# Mutating a minibinder against a helix-turn-helix protein

The target is a helix-turn-helix domain-containing protein: MTKLLGRPVVPSVDDAELAAHASRVLSRTKRDGAELKVQVGKETLRLPKSVGDLLYRLLTEMGQGNAVTVIPIHAELTTQEAADYLNVSRPYLIRLLEQGRLPFNMVGTHRRVKFSDLTAYRSSDEEERKKVMEELAAQAQELGMGY

The starting binder has 94 residues: SELAKQLLKQIELLLRLVGDDKDNPAIRAMREILNRLKRFAERMVREGPDSVSEAEKKEMMGLIDELGALFRANDPQYAPFAEDLKANFKRIAS

Modelled complex:
Amino acid sequence: MTKLLGRPVVPSVDDAELAAHASRVLSRTKRDGAELKVQVGKETLRLPKSVGDLLYRLLTEMGQGNAVTVIPIHAELTTQEAADYLNVSRPYLIRLLEQGRLPFNMVGTHRRVKFSDLTAYRSSDEEERKKVMEELAAQAQELGMGY
Amino acid sequence: SELAKQLLKQIELLLRLVGDDKDNPAIRAMREILNRLKRFAERMVREGPDSVSEAEKKEMMGLIDELGALFRANDPQYAPFAEDLKANFKRIAS
Repeated sequence: MTKLLGRPVVPSVDDAELAAHASRVLSRTKRDGAELKVQVGKETLRLPKSVGDLLYRLLTEMGQGNAVTVIPIHAELTTQEAADYLNVSRPYLIRLLEQGRLPFNMVGTHRRVKFSDLTAYRSSDEEERKKVMEELAAQAQELGMGY
Repeated sequence: SELAKQLLKQIELLLRLVGDDKDNPAIRAMREILNRLKRFAERMVREGPDSVSEAEKKEMMGLIDELGALFRANDPQYAPFAEDLKANFKRIAS
């Protein structure tokens, strides 16, 4: 049984300061297509650019004191975990599943939601909200209401 | 009237914006306010602005103020849209 979701890593003050410094250094020296080299003991590892980009994002968040976690694209989340990700109540999440607005699978007696389906749903929801806000602002501008 | 139709459109867009998470008390309160405002706006569209009494206009103003307070407390980025709604309503009610 593969554990799909690790606990968030909450940086200490010292870890956040170190991560912020590392993020700044990495940002200055990073180039498109450049490999990141990491010293581990006596060995030098060559890391793909995509890993360097992930590391940069992770260090930036830790440097701000934010908790971080890594969720694989194929992770399957519980309904509570999915609700937390979408920042909605669990009953609301369950209604999305029952309405067919968000796909799920059964694992035993429990519903599971693919992380990729959650990110797609969130992106679509954010785009819809952005579109509505643009319509409100355009209407206010047409009426001379101060946008 | 054209202003009443624009008021109704603002309310309908705000209902879409706040979403439909009925288990969130703040969203439920916002939607209750918006649906009450919508009924007034629909009457104004059908029967003209004078179809709404002065007491009802005072009620609408209070509802818009309460909506603004809920936005500031829960979704501050939406607060300007409540101010726009208030301004449009004042133009109709004047």

The site has two parts. One is a helical stretch of the target from E128 to L143, with M145 just beyond; the other lies around target residues N87 to R95. The binder's first and fourth helices face the former, and the loop after its first helix faces the latter.

Every structure and outcome here is computed; none is measured. All mutations are in the binder, and each variant is compared with the template, the best design so far.

## L13M/D84I

What happens with methionine in helix 1 and isoleucine in helix 4?

Prediction: The variant ranks worse and is dropped. Binder L13 nestles against target V132, E135 and L136, whereas methionine misses V132, perhaps fitting less snugly without leucine's branch. Isoleucine, like the aspartate it replaces, touches target A140. Binder Q6 and Q10 also lose contacts with target Q139.

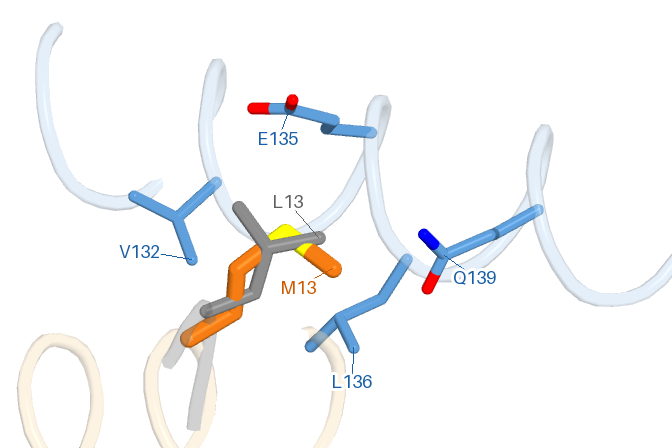
L13M beside target V132, E135, L136 and Q139, with the old side chain gray, the new one orange and target residues blue. The close-ups each come from a single predicted structure, whose polar contacts are dashed; the text goes by what most predictions agree on, which may be fewer bonds.

## D21S/N88S

How does the binder fare with serines in the loop and helix 4?

Prediction: Computed binding goes down, so the template stays. Binder D21 hydrogen-bonds to target S89, including its backbone, and rests against Y92. Serine bonds to target N87 instead, and neighboring loop contacts rearrange, suggesting that aspartate helps position the loop. Binder position 88 only grazes target L143 either way.

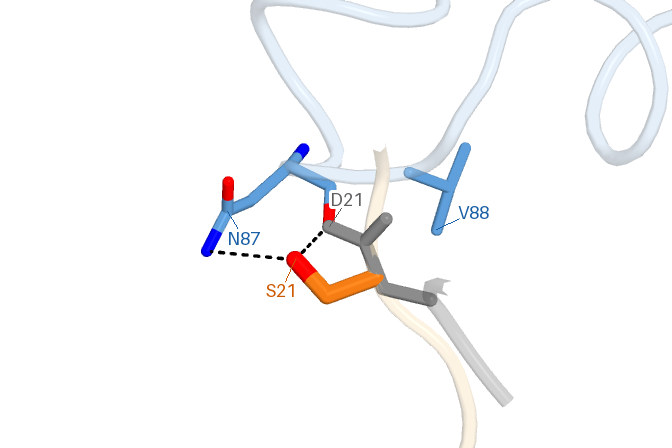
D21S near target N87 and V88, with the old binder laid onto the new pose.

## K9Y/L17K

What follows when helix 1 trades one lysine for tyrosine and gains another?

Prediction: The variant ranks far worse and is discarded, with no reliable binding arrangement. In the template, binder K9 only brushes target Q139, but L17 lies against R129, V132 and M133. Putting a charge on that largely nonpolar patch is the likelier cause.

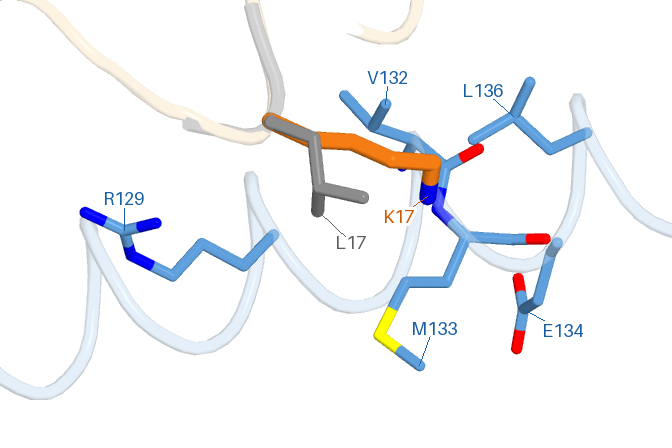
L17K near target R129, V132, M133 and L136, with the variant laid onto the earlier design's pose.

## D20W/D23L

What if two loop aspartates become hydrophobic?

Prediction: Computed binding falls, and neither mutation is kept. Binder D20 hydrogen-bonds to target Y92 and pairs with R101, while D23 pairs with R95. Tryptophan leans on target Y92 and leucine retains the contact with P91, but this packing apparently cannot make up for the lost polar interactions.

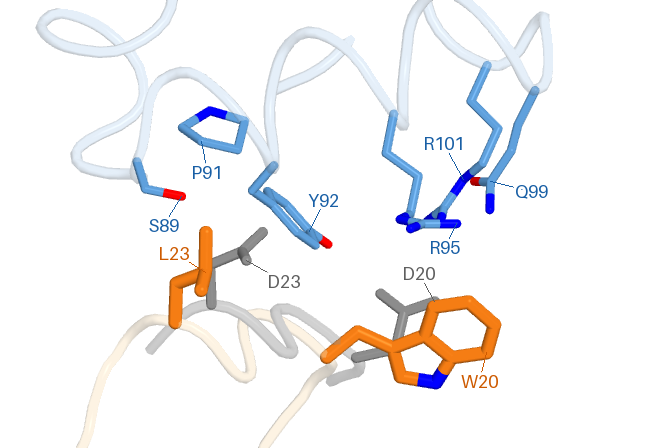
D23L and D20W with target P91, Y92, R95 and R101.

## R16Y/L17I

How do tyrosine and isoleucine do at the end of helix 1?

Prediction: They rank worse, leaving the template in place. Binder R16 forms salt bridges with target E128 and E135; neutral tyrosine stays against V132 but replaces these with a hydrogen bond to E128. Isoleucine keeps the backbone hydrogen bond to target R129 but no longer packs against it. Either loss could matter.

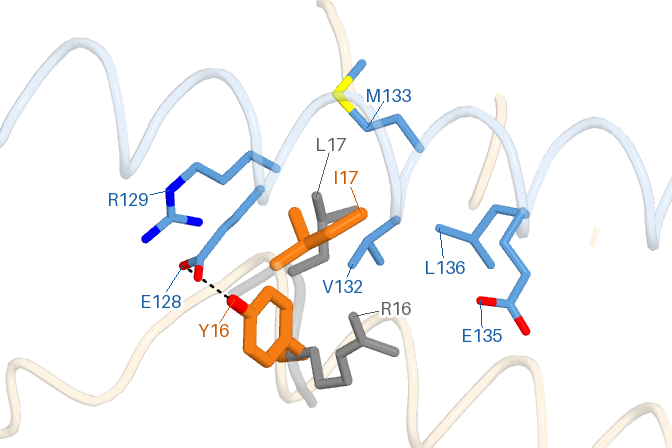
L17I and R16Y with target E128, R129, V132, M133 and E135.

## L7F/S94Q

What comes of phenylalanine in helix 1 and glutamine at the C-terminus?

Prediction: Computed binding is about the same, and the template is retained. Neither original residue engages the target consistently. Phenylalanine just skims target Q139 and glutamine finds no lasting partner, which fits positions outside the main interface.

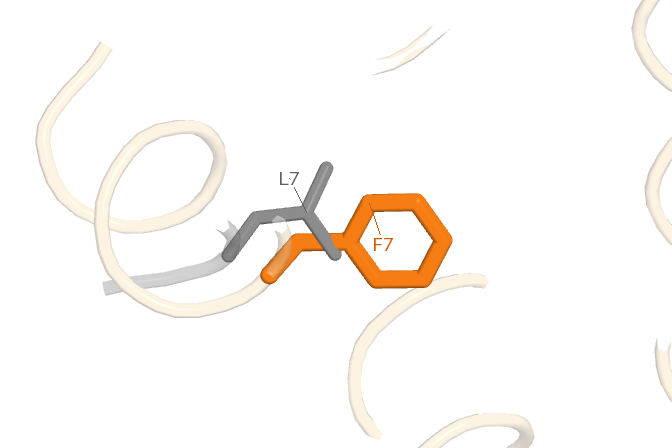
L7F, with no target residue close enough to be drawn.

## L17I/D21R

What does isoleucine at 17 do alongside arginine in the loop?

Prediction: Computed binding drops sharply, no dependable pose emerges, and the variant is set aside. Since L17I still docks when paired with R16Y, suspicion falls on D21R. Arginine is long and positive, and probably cannot reproduce aspartate's hydrogen bonds to target S89.

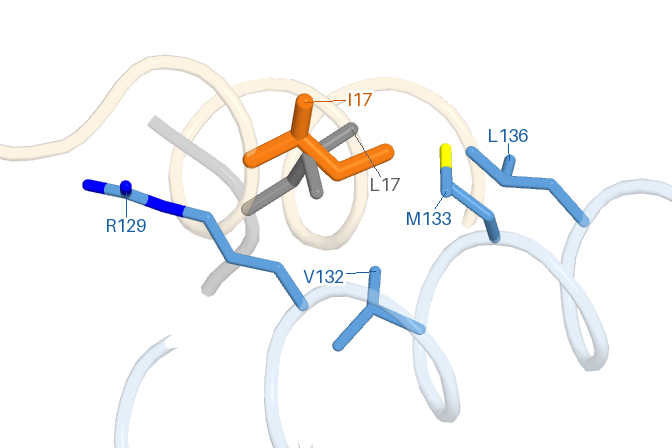
L17I with target R129, V132, M133 and L136.

## L13V/R16E

What is the effect of a shorter side chain and a charge reversal in helix 1?

Prediction: The pair ranks far worse and is not adopted; the model cannot place the binder with confidence. Valine may fall short of the target surface that L13 covers at V132 and L136. Glutamate would face target E128 and E135, plausibly turning attraction into repulsion.

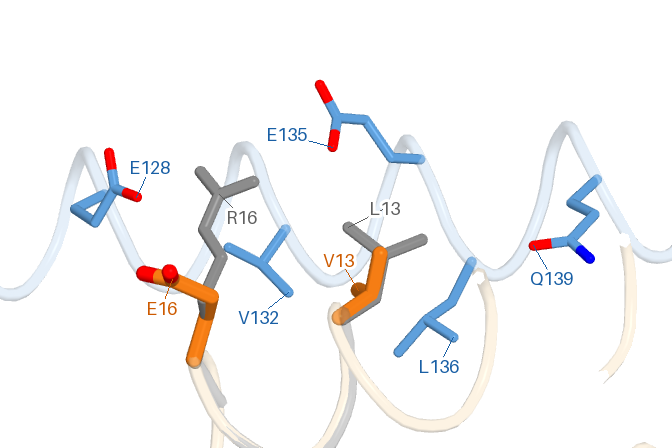
L13V and R16E near target E128, V132, E135 and L136, with the variant laid onto the earlier design's pose.

## Y78E/D84Y

What if helix 4 loses a tyrosine at one position and gains one at another?

Prediction: The variant ranks worse, so the template stands. Binder Y78 lightly touches target R129 and M133, and glutamate makes a new salt bridge with R129. However, binder L17 stops packing against that arginine, which may offset the gain. Tyrosine at 84 meets target A140, as aspartate does.

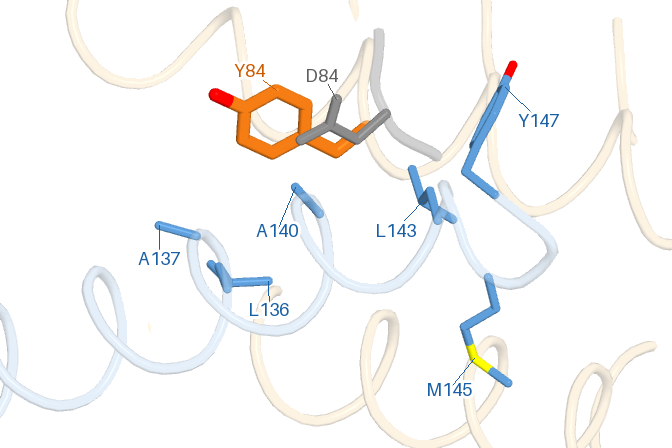
D84Y with target L136, A137, A140, L143 and M145.

## N24K/N88L

How does replacing asparagines in the loop and helix 4 turn out?

Prediction: Computed binding goes up, and this variant becomes the template. Binder N24 has no regular partner, but lysine reaches target N87, hydrogen-bonding to it and its backbone while lying along V88. At binder position 88, leucine turns a glancing touch into hydrophobic packing against target L143 and M145. Both may contribute, and the gain comes despite binder D20 losing its hydrogen bond to target Y92.

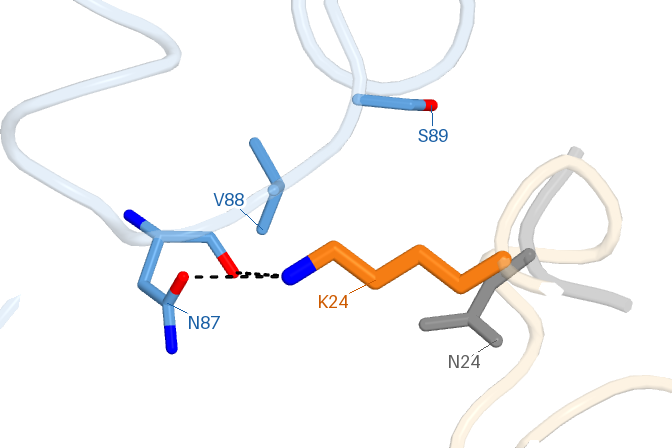
N24K with target N87, V88 and S89.

## Q10R/D23E

What happens with longer side chains at 10 in helix 1 and 23 in the loop?

Prediction: The variant ranks better and takes over as the template. Binder Q10 rests against target L136 and Q139; arginine keeps the L136 contact and donates hydrogen bonds to its backbone and to Q139. Glutamate gives up the salt bridge with target R95 but lies against S89 as well as P91. Target E135 also pairs with binder R16 in place of K9. The new hydrogen bonds are a plausible, though unisolated, source of the gain.

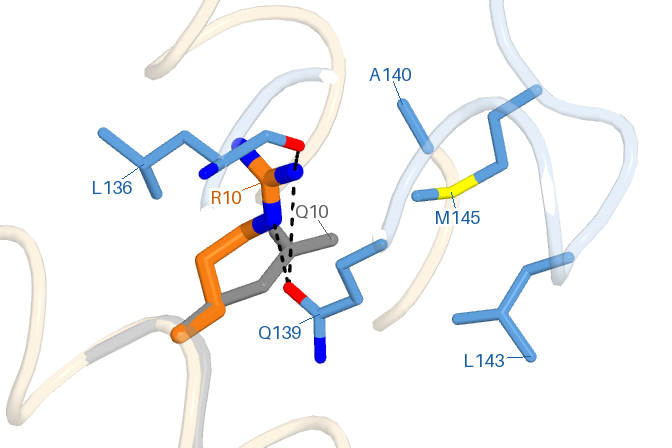
Q10R with target L136, Q139, A140 and L143.

## K9A/L88A

What do alanines in helices 1 and 4 do?

Prediction: They lower computed binding and are not carried forward. Binder position 9 remains marginal to target Q139, but alanine at 88 loses L143 and hardly reaches M145, suggesting that leucine's bulk matters. Binder Q6 also loses its hydrogen bonds to target Q139.

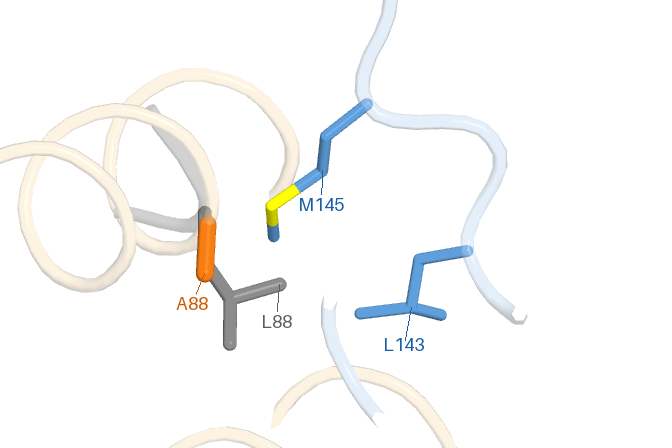
L88A with target L143 and M145.

## Q6W/L14V

How does helix 1 respond to one larger and one smaller side chain?

Prediction: The variant ranks worse, and the template holds. Tryptophan spreads over target Q139, E142 and L143 but lacks glutamine's hydrogen bonds to Q139. Valine still meets target L136, as leucine does. Binder R16 also loses its salt bridge with target E135, and L88 its contact with M145, so the cost may be distributed.

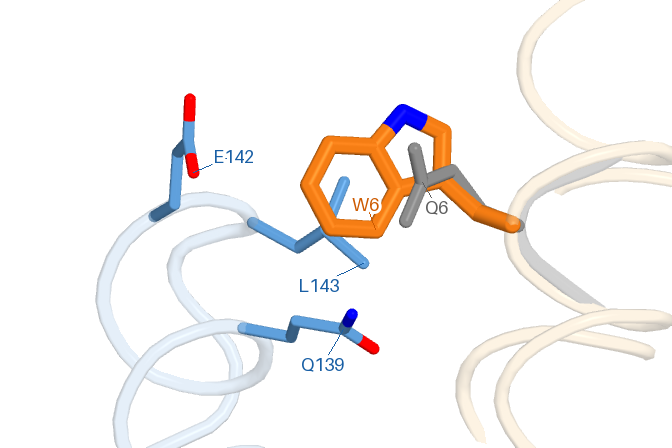
Q6W with target Q139, E142 and L143.

## L17V/R91H

What results from valine in helix 1 and histidine in helix 4?

Prediction: Computed binding declines, and the pair is dropped. Valine keeps target V132 but loses M133 and the backbone hydrogen bond to R129, probably because it is too short to sit as leucine does. Histidine fails to maintain binder R91's hydrogen bond to the backbone of target L143.

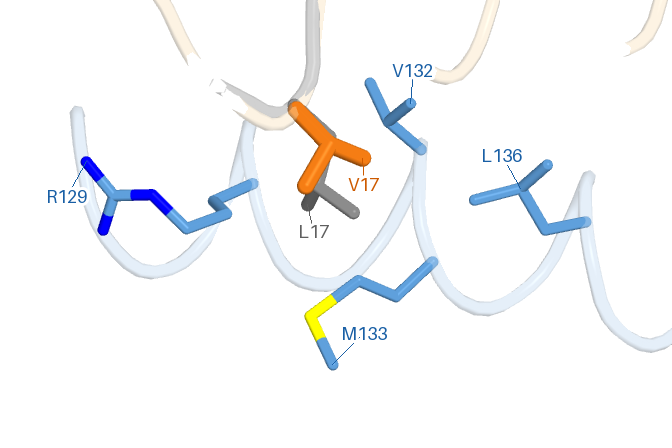
L17V with target R129, V132, M133 and L136.

## F81D/R91P

What if helix 4 takes an aspartate and a proline?

Prediction: The variant ranks far worse and is discarded; it docks in a different pose. Binder F81 covers target M133 and L136, a nonpolar surface ill suited to aspartate, and neither new residue holds on to the target. Proline may also distort the helix's end.

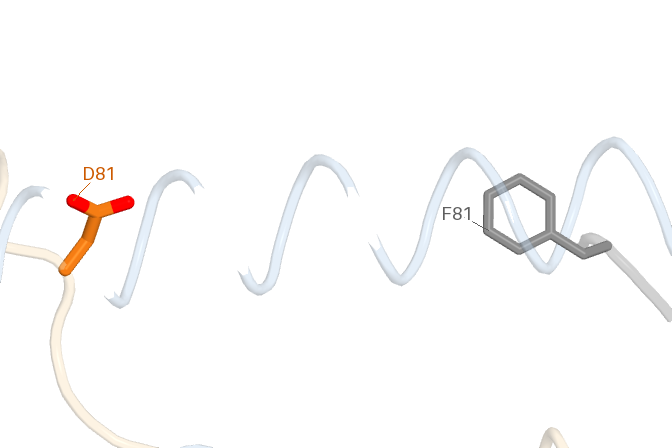
F81D, with the old binder laid onto the new pose and no target residue close enough to be drawn.

## R10Y/E23V

How do tyrosine in helix 1 and valine in the loop compare?

Prediction: They rank worse, so the template is unchanged. Tyrosine lies against target L136 and Q139 without arginine's hydrogen bonds, while valine preserves glutamate's contacts with S89 and P91. Position 10 therefore seems the likelier source of the decline.

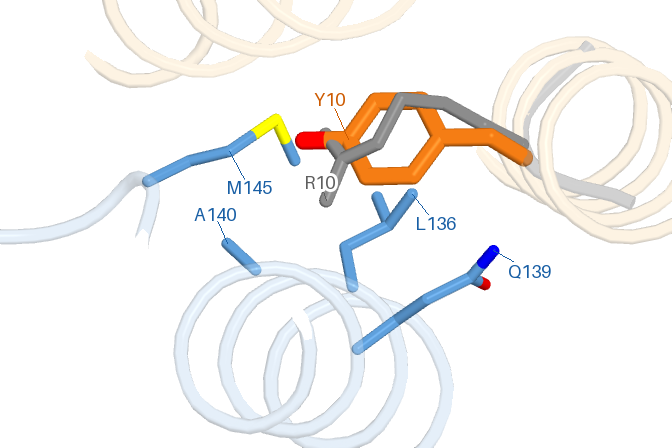
R10Y with target L136, Q139, A140 and M145.

## K9R/R91I

What changes when helix 1 gains an arginine and helix 4 loses one?

Prediction: Computed binding is essentially level, and the template remains. Arginine at 9 only grazes target E135 and Q139. Isoleucine forfeits the hydrogen bond to target L143's backbone, so that bond looks dispensable. This points to L17V, rather than R91H, as the probable liability in that earlier pair.

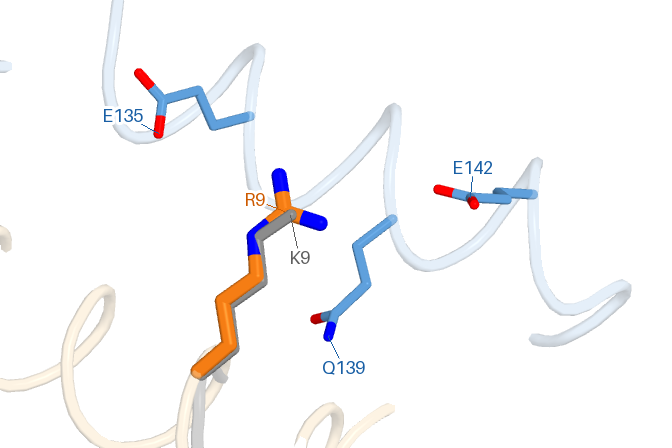
K9R with target E135, Q139 and E142.

## R10E/L14F

What is the result of glutamate and phenylalanine on successive turns of helix 1?

Prediction: The variant ranks worse and is not kept. Both residues touch target L136, but glutamate cannot donate arginine's hydrogen bonds, and binder Q6 loses its own to target Q139. Added packing by binder F81 on target A137 and binder D84 on target A140 apparently does not compensate.

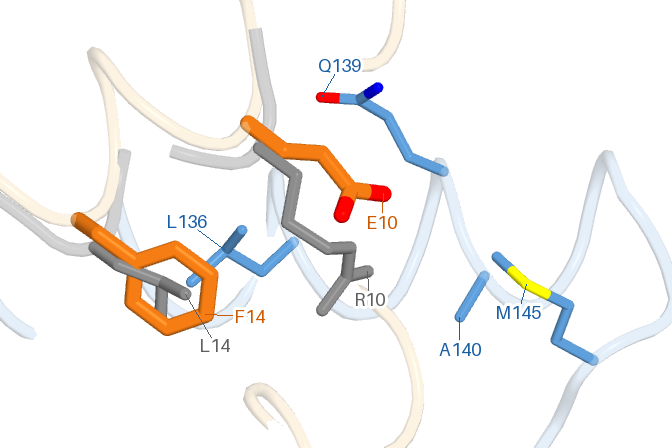
R10E and L14F with target L136, Q139, A140 and M145.

## The overall best design

The best design carries Q10R/D23E/N24K/N88L. It ranks far better than the start, with a confidently predicted interface.

Its sequence is: SELAKQLLKRIELLLRLVGDDKEKPAIRAMREILNRLKRFAERMVREGPDSVSEAEKKEMMGLIDELGALFRANDPQYAPFAEDLKALFKRIAS

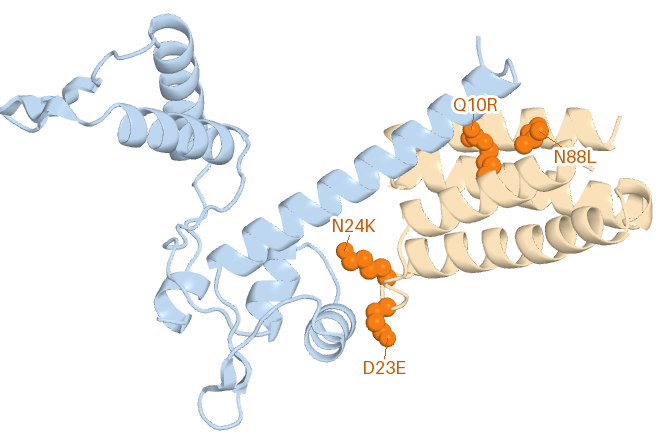
The whole final complex, with the target pale blue, the binder pale orange and side chains that differ from the start as orange spheres.

## What this target wants

Because mutations come in pairs, preferences at single positions are inferences. The predictions favor a hydrophobic center: binder L13, L14, L17 and F81 over target V132, M133 and L136, extended by L88 against target L143 and M145.

Around it they favor specific polar partners: binder Q6 and R10 hydrogen-bonding to target Q139, R10 also reaching L136's backbone, and positive R16 facing target E135. In the loop, they favor a short hydrogen-bond acceptor, D21, at target S89 and a long donor, K24, at target N87. Binder positions 7, 9, 91 and 94 appear more tolerant.

The predictions argue against charges at binder 17 or 81, smaller side chains at 13, 17 or 88, acids at 10 or 16, arginine at 21, and aromatic rings in place of the polar residues at 6, 10 and 16.